User: The target is a response regulator receiver domain-containing protein from Algoriphagus: MNFKEKIILHVDDDPDDRDLLREVMQKVAPNVKLTFAINGLQALETLNLAKETQSLPCLIVLDLNMPYLNGAQTFERIKADTSLSKIPIVVLSSGENPSDKSMFSQAGVDYFAKPIEFSALKAIGSHLANLCC

The starting binder is this nanobody: QVQLVESGGGLVQAGGSLRLSCAASGSISSDYSMGWYRQAPGKQRELVATIIFDGVIYYADSVKGRFTISRDNAKNTVYLQMNSLKPEDTAVYYCRHVNFYEYTMEEYWGQGTQVTVSS

Here is the predicted structure of the unmutated complex.
């Protein structure tokens, strides 16, 4: 790509949730490309390759409830790497844990519960697109 | 256990082309990444090109527009078409394969194939 491409990395082990966000983003921001990882290991592989090729995503959407490496562990690994730590992260999680919500709020990270309604997810999708600008 | 077989290396004049292939066999996961790294004498191994599990491709800036990576999922084989070769592309090229599972990942490297570009 010779022009800056807007890429969101979506880290989520649930294929239905990945498909749903892709559908939403195609409607609200078709110029934004989604890439996927099913756990923290895939996410870190993707981010390290993107770093080496100067193609880092503009935003990471992170589910917390994943098998190894989980979302909180993935977040910490990303923040520990100075070349990755500036990428904005939004947490989009189905299982709210009050201590996790408090931790990310103190870090200034947007934390959303996965909504039931498609219209609420479209609103979140528009917010994600604005962060990727 | 995964075994990787690289082929297609050799000697070529500057401006020429080569096509590398890497076939993976053994216990291949449904989600995997495959790609190429290279190491020139006295230098660190560096990324050339990788296709990751969802089909996204990454190229090093030094090879963009000249090299093309592709994958045949039926054969678990990755190819690197190298065009407009330069002496700076001289290196041992290593295939890298990464299996991704729900709880772990497994990284495998090939033995390497020599690419030599003469001026």
């Amino acid at each position: 790509m010779n022009f800056k491409e807007k890429i969101i990395l979506h880290v989520d082990d649930d294929p239905d949730d990945r498909d749903l966000l892709r559908e939403v983003m195609q409607k609200v921001a078709p110029n934004v490309k989604l890439t996927f990882a099913i756990n923290g290991l895939q996410a870190l592989e993707t981010l390290n390759l993107a770093k080496e090729t100067q193609s880092l995503p503009c935003l990471i959407v992170l589910d917390l409830n994943m098998p190894y490496l989980n979302g909180a562990q993935t977040f910490e690994r990303i923040k520990a790497d100075t070349s990755l730590s500036k990428i904005p992260i939004v947490v989009l999680s189905s299982g709210e844990n009050p201590s996790d919500k408090s931790m990310f709020s103190q870090a200034g990270v947007d934390y959303f519960a996965k909504p039931i309604e498609f219209s609420a997810l479209k609103a979140i999708g528009s917010h994600l697109a604005n962060l990727c600008c | 256990q995964v075994q990787l077989v690289e082929s297609g290396g050799g000697l070529v004049q500057a401006g020429g082309s080569l096509r590398l292939s890497c076939a993976a066999s053994g216990s291949i996961s449904s989600d995997y990444s495959m790609g190429w790294y290279r190491q020139a004498p006295g230098k660190q191994r560096e990324l050339v090109a990788t296709i990751i599990f969802d089909g996204v491709i990454y190229y090093a800036d030094s090879v963009k527009g000249r090299f093309t990576i592709s994958r045949d999922n039926a054969k678990n084989t990755v190819y690197l078409q190298m065009n407009s070769l330069k002496p700076e592309d001289t290196a041992v090229y290593y295939c890298r394969h990464v299996n991704f599972y729900e709880y772990t990942m497994e990284e495998y490297w090939g033995q390497g194939t020599q690419v030599t570009v003469s001026s």

How does it sit?

Reply: All structures and binding outcomes here are computed, not measured, and numbering is sequential along each chain rather than by an antibody scheme. The nanobody lies across a target helix spanning Leu41 to Thr53. Its Leu47, Thr50, Ile52 and Tyr58 cover one end, while Asp31, Phe53, Arg96 and Phe100 gather around target Gln42 and Glu45. Binder Asp54 reaches a neighbouring strand, and the CDR3 tip rests on target Pro67 and Tyr68. This design is the first baseline.

User: What do Y58S and T104I together do to affinity?

Reply: They sharply reduce predicted affinity, leaving no reliable pose. In CDR2, Tyr58 rests against target Leu49, Ala50 and Thr53, a patch serine is probably too small to cover. Binder Thr104 only grazes target Leu41, but its share of the loss is unknown.

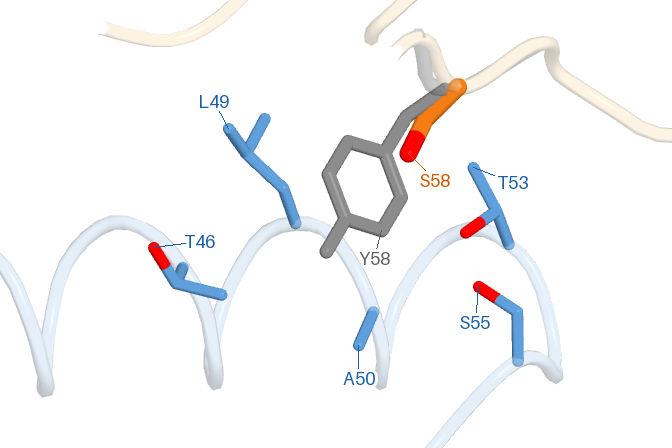
Y58S overlaid on the earlier pose near target Leu49, Ala50 and Thr53, with the old side chain gray, the new one orange and target residues blue. Only one of the repeated predictions is pictured each time, with dashes for its possible hydrogen bonds; the text goes by what most predictions agree on, which may be fewer bonds.

User: How does binding shift, if at all, with D54L and V56Y?

Reply: It shifts far downward in the prediction, with no dependable pose. Leucine cannot make Asp54's hydrogen bond to the backbone of target Phe36, and tyrosine may be too bulky where Val56 brushes target Thr35.

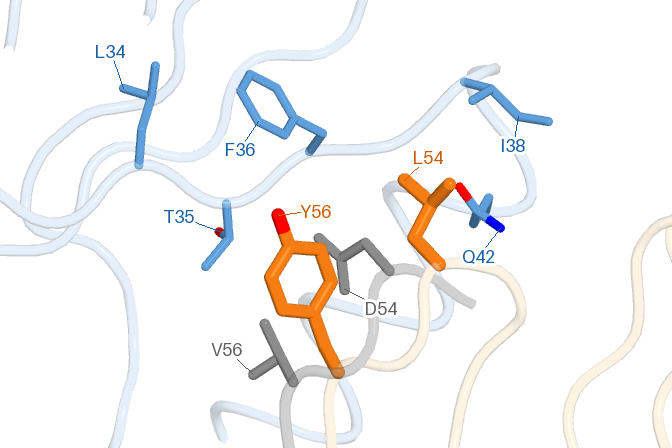
D54L and V56Y near target Thr35 and Phe36.

User: If the binder carried D31Y, I52T and E102K, would binding get stronger?

Reply: No, it is predicted to weaken. In CDR1, Tyr31 trades a hydrogen bond to target Gln42 for one to Arg18, plus contact with Ile38. The smaller Thr52 loses target Thr46, while Lys102 stays on target Pro67. Binder Phe53 and Asp54 gain strand contacts, but Leu47 and Phe100 lose some on the helix, which may matter more.

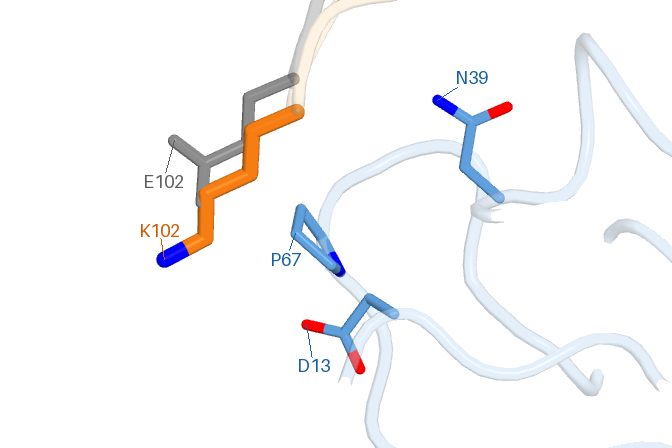
E102K near target Asp13, Asn39 and Pro67.

User: Stronger or weaker with R96K and T104D?

Reply: Much weaker, the model says, and the mutant has no clear placement. Arg96 in CDR3 forms a salt bridge with target Glu45. Lysine keeps the charge but may lack the reach, or Asp104 may be unwelcome near the hydrophobic target Leu41.

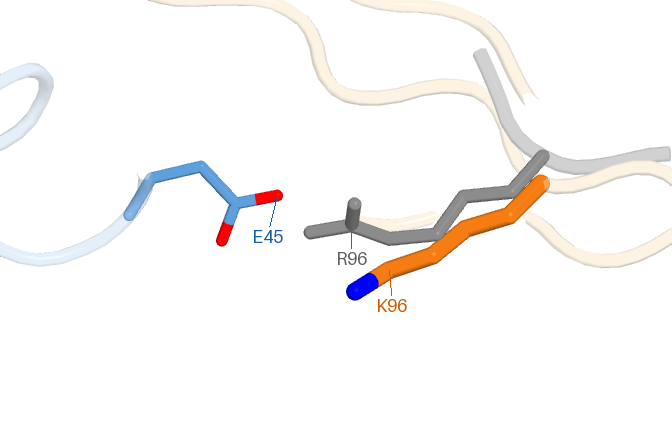
R96K beside target Glu45.

User: After S33T, F53W and Y59W, how well does it bind?

Reply: Far better, by prediction, so this mutant becomes the baseline. Trp53 keeps phenylalanine's contacts with target Ala37 and Gln42, extends onto Phe36 and Glu45, and hydrogen-bonds to Gln42 and the Phe36 backbone. Binder Thr33 and Trp59 make only glancing contact. Elsewhere, binder Tyr37 and Asp54 gain hydrogen bonds to target Glu52 and Thr35 respectively, while Met105 leaves target Leu41. Tryptophan's larger ring and NH group offer a plausible explanation, though three substitutions share the result.

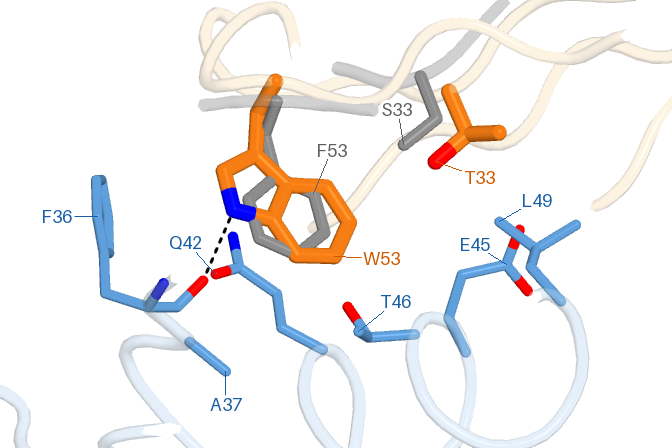
F53W and S33T near target Phe36, Ala37, Gln42 and Glu45.

User: Tell me whether T33S, I57K and N99E affect binding.

Reply: They seem to: modelled binding drops steeply and the pose becomes uncertain. The contacts explain little, since Thr33 only skims target Glu45 and Leu49, and binder Ile57 and Asn99 have no lasting partners.

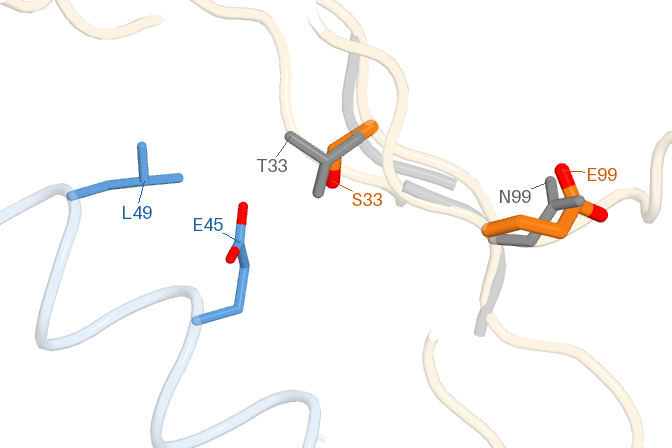
T33S and N99E overlaid on the earlier pose near target Glu45 and Leu49.

User: What does E102D do to affinity?

Reply: It leaves predicted affinity about the same, and the baseline stands. Both acids lie against target Pro67, so the shorter chain apparently suffices.

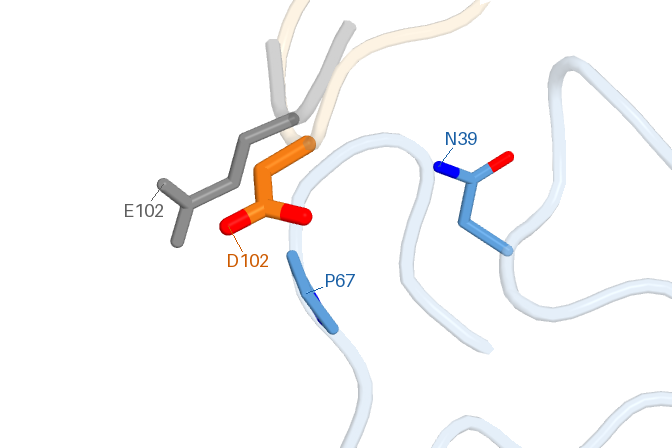
E102D near target Asn39 and Pro67.

User: How does binding shift with W53L, D54T and R96Y?

Reply: Steeply downward in the model, with no trustworthy pose. Leucine lacks Trp53's ring and hydrogen bonding, threonine may not match Asp54's hold on target Thr35, and tyrosine cannot form a salt bridge with target Glu45. Any of these could be responsible.

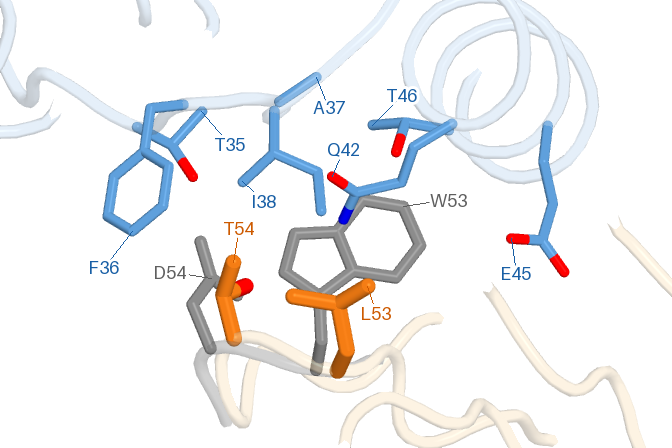
W53L and D54T near target Thr35, Phe36, Gln42 and Glu45.

User: Would D31Y, R96S and E102L strengthen binding?

Reply: No, predicted binding is far weaker, without a convincing pose. The mutant removes Asp31, which bonds to target Gln42, and Arg96, which pairs with target Glu45. Losing these polar links may matter more than placing leucine by target Pro67.

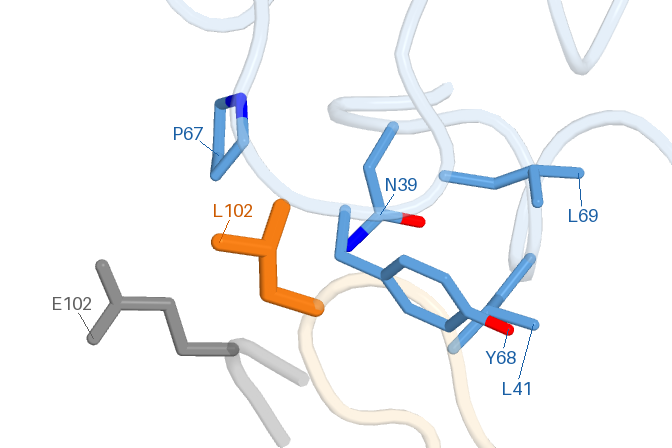
E102L overlaid on the earlier pose near target Pro67 and Tyr68.

User: Stronger or weaker with Y58F?

Reply: Stronger, as predicted, and it becomes the baseline. Phe58 keeps the ring on target Leu49 and Ala50 while giving up contact with Thr53. This nonpolar patch seems to suit a ring with no hydroxyl to accommodate.

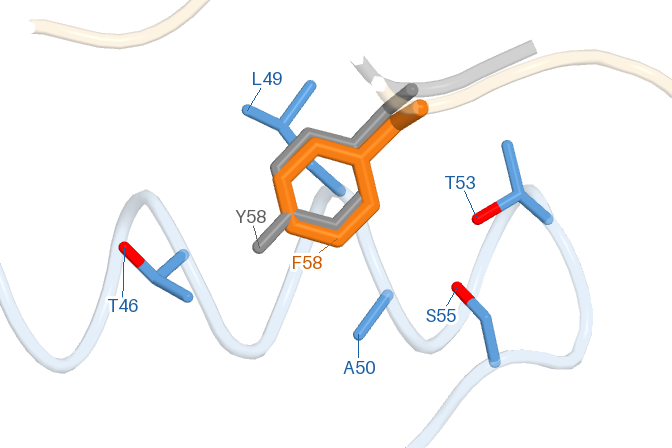
Y58F near target Leu49, Ala50 and Thr53.

User: After I52F, how well does it bind?

Reply: Far less well than the baseline, the model suggests. Ile52 lightly touches target Thr35, Thr46 and Leu49, whereas Phe52 meets target Leu41 and Leu44 in a different pose. The ring probably does not fit the original space.

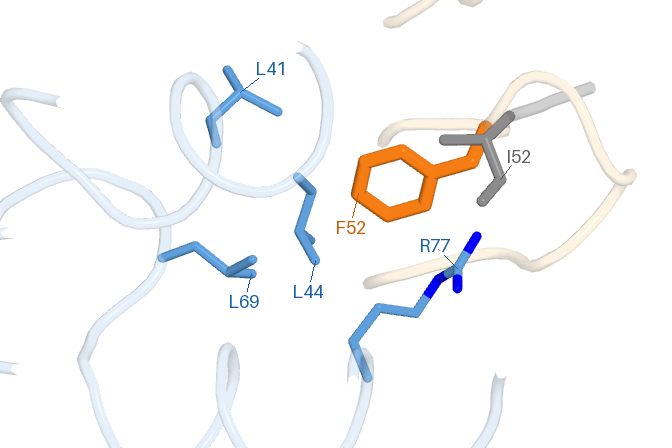
I52F near target Leu41 and Leu44, with the old binder overlaid on the new pose.

User: Do D54Y and F58A affect binding?

Reply: They appear to: computed binding weakens greatly and no credible pose emerges. Tyrosine replaces the aspartate that hydrogen-bonds to target Thr35 and the Phe36 backbone, and alanine removes the ring covering target Leu49 and Ala50. Either could cause the loss.

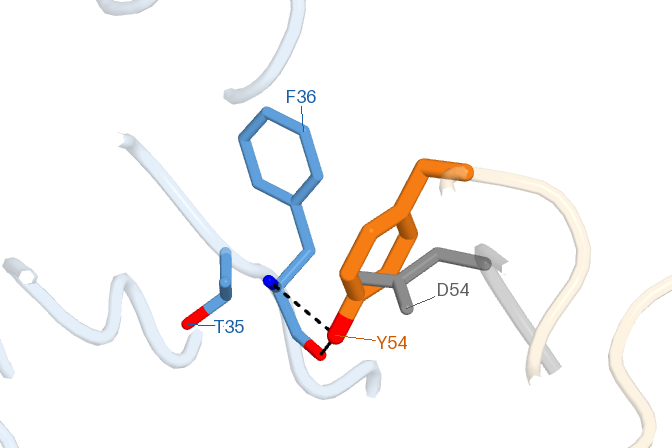
D54Y beside target Thr35 and Phe36.

User: What do V56L and Y101R do to affinity?

Reply: They raise predicted affinity, and both carry into the baseline. Where valine only brushes target Thr35, the longer Leu56 settles against Lys33 and Thr35. Arg101, like the tyrosine before it, hardly meets the target. Binder Tyr37 gains packing against target Glu52, while Leu47 loses target Leu49. Leucine's reach is the likelier cause, though it is not tested alone.

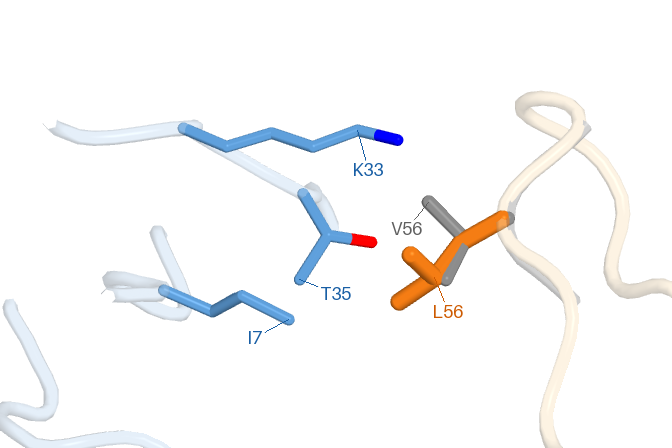
V56L near target Ile7, Lys33 and Thr35.

User: How does binding shift with T33D?

Reply: Far downward, by prediction. In the current baseline, Thr33 lies against target Glu45 and hydrogen-bonds to it. Aspartate puts a negative charge beside that glutamate, so repulsion is the likely reason.

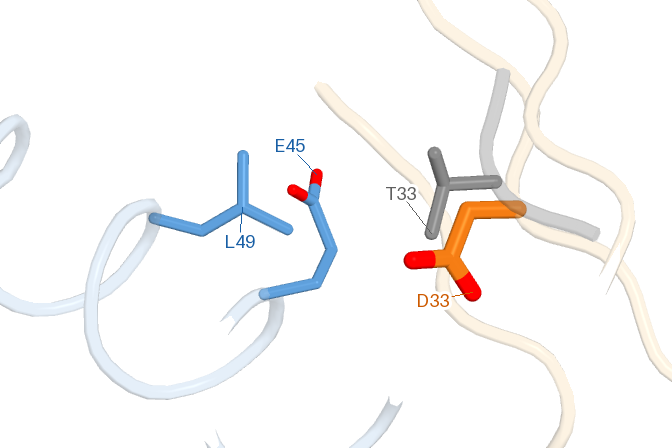
T33D near target Glu45 and Leu49.

User: Would R96Q and Y103T make binding stronger?

Reply: No, the model has it weakening. Neutral Gln96 loses the salt bridge to target Glu45, while Thr103 still touches target Tyr68 as tyrosine does. Binder Thr33 also loses Glu45, and Tyr37 no longer packs against target Glu52. The undoing of contacts around Glu45 probably explains the drop.

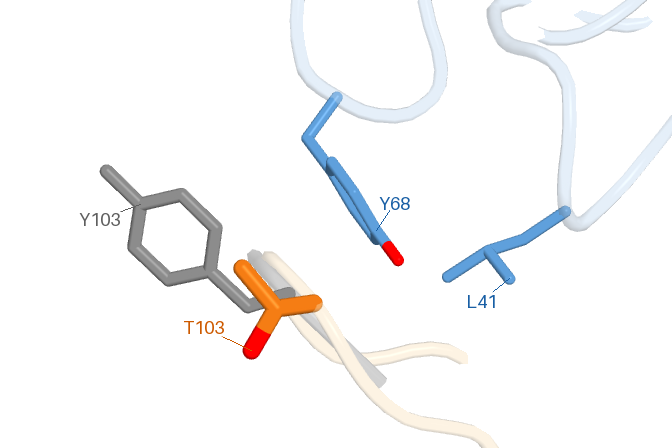
Y103T near target Leu41 and Tyr68.

User: Which design is best overall?

Reply: The one carrying S33T, F53W, V56L, Y58F, Y59W and Y101R. It is predicted to bind far better than the start, with a confidently modelled interface.

Its sequence is: QVQLVESGGGLVQAGGSLRLSCAASGSISSDYTMGWYRQAPGKQRELVATIIWDGLIFWADSVKGRFTISRDNAKNTVYLQMNSLKPEDTAVYYCRHVNFREYTMEEYWGQGTQVTVSS

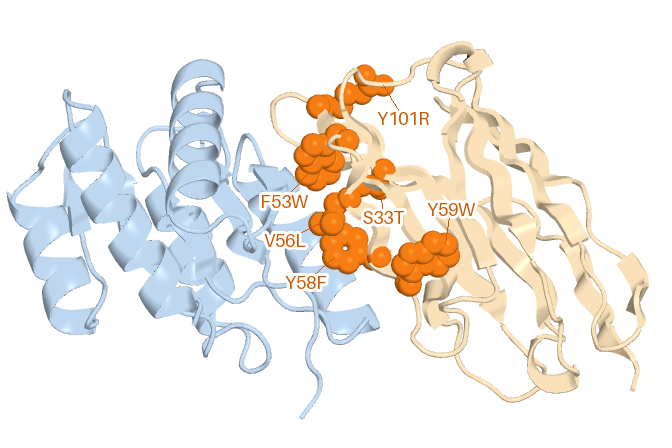
The final complex, with the target pale blue, the binder pale orange and side chains that differ from the start as orange spheres.

User: What does this target want from a binder?

Reply: The predictions favor meeting target Glu45 with arginine at binder position 96 and a neutral hydrogen-bond donor, threonine, at 33. In CDR2 they favor tryptophan at 53 to span the target's strand and helix, aspartate at 54 to bond with that strand, leucine at 56 to reach along it, and phenylalanine at 58 over target Leu49 and Ala50. Binder Asp31, Tyr37, Leu47, Thr50, Phe100 and Tyr103 complete the interface, while position 102 accepts either acid.

The clearest things to avoid are a negative charge at binder position 33 and a bulky ring at 52. Replacing Arg96 or Asp54, or shrinking residue 58 to serine or alanine, also looks unfavorable, though those substitutions always come with others.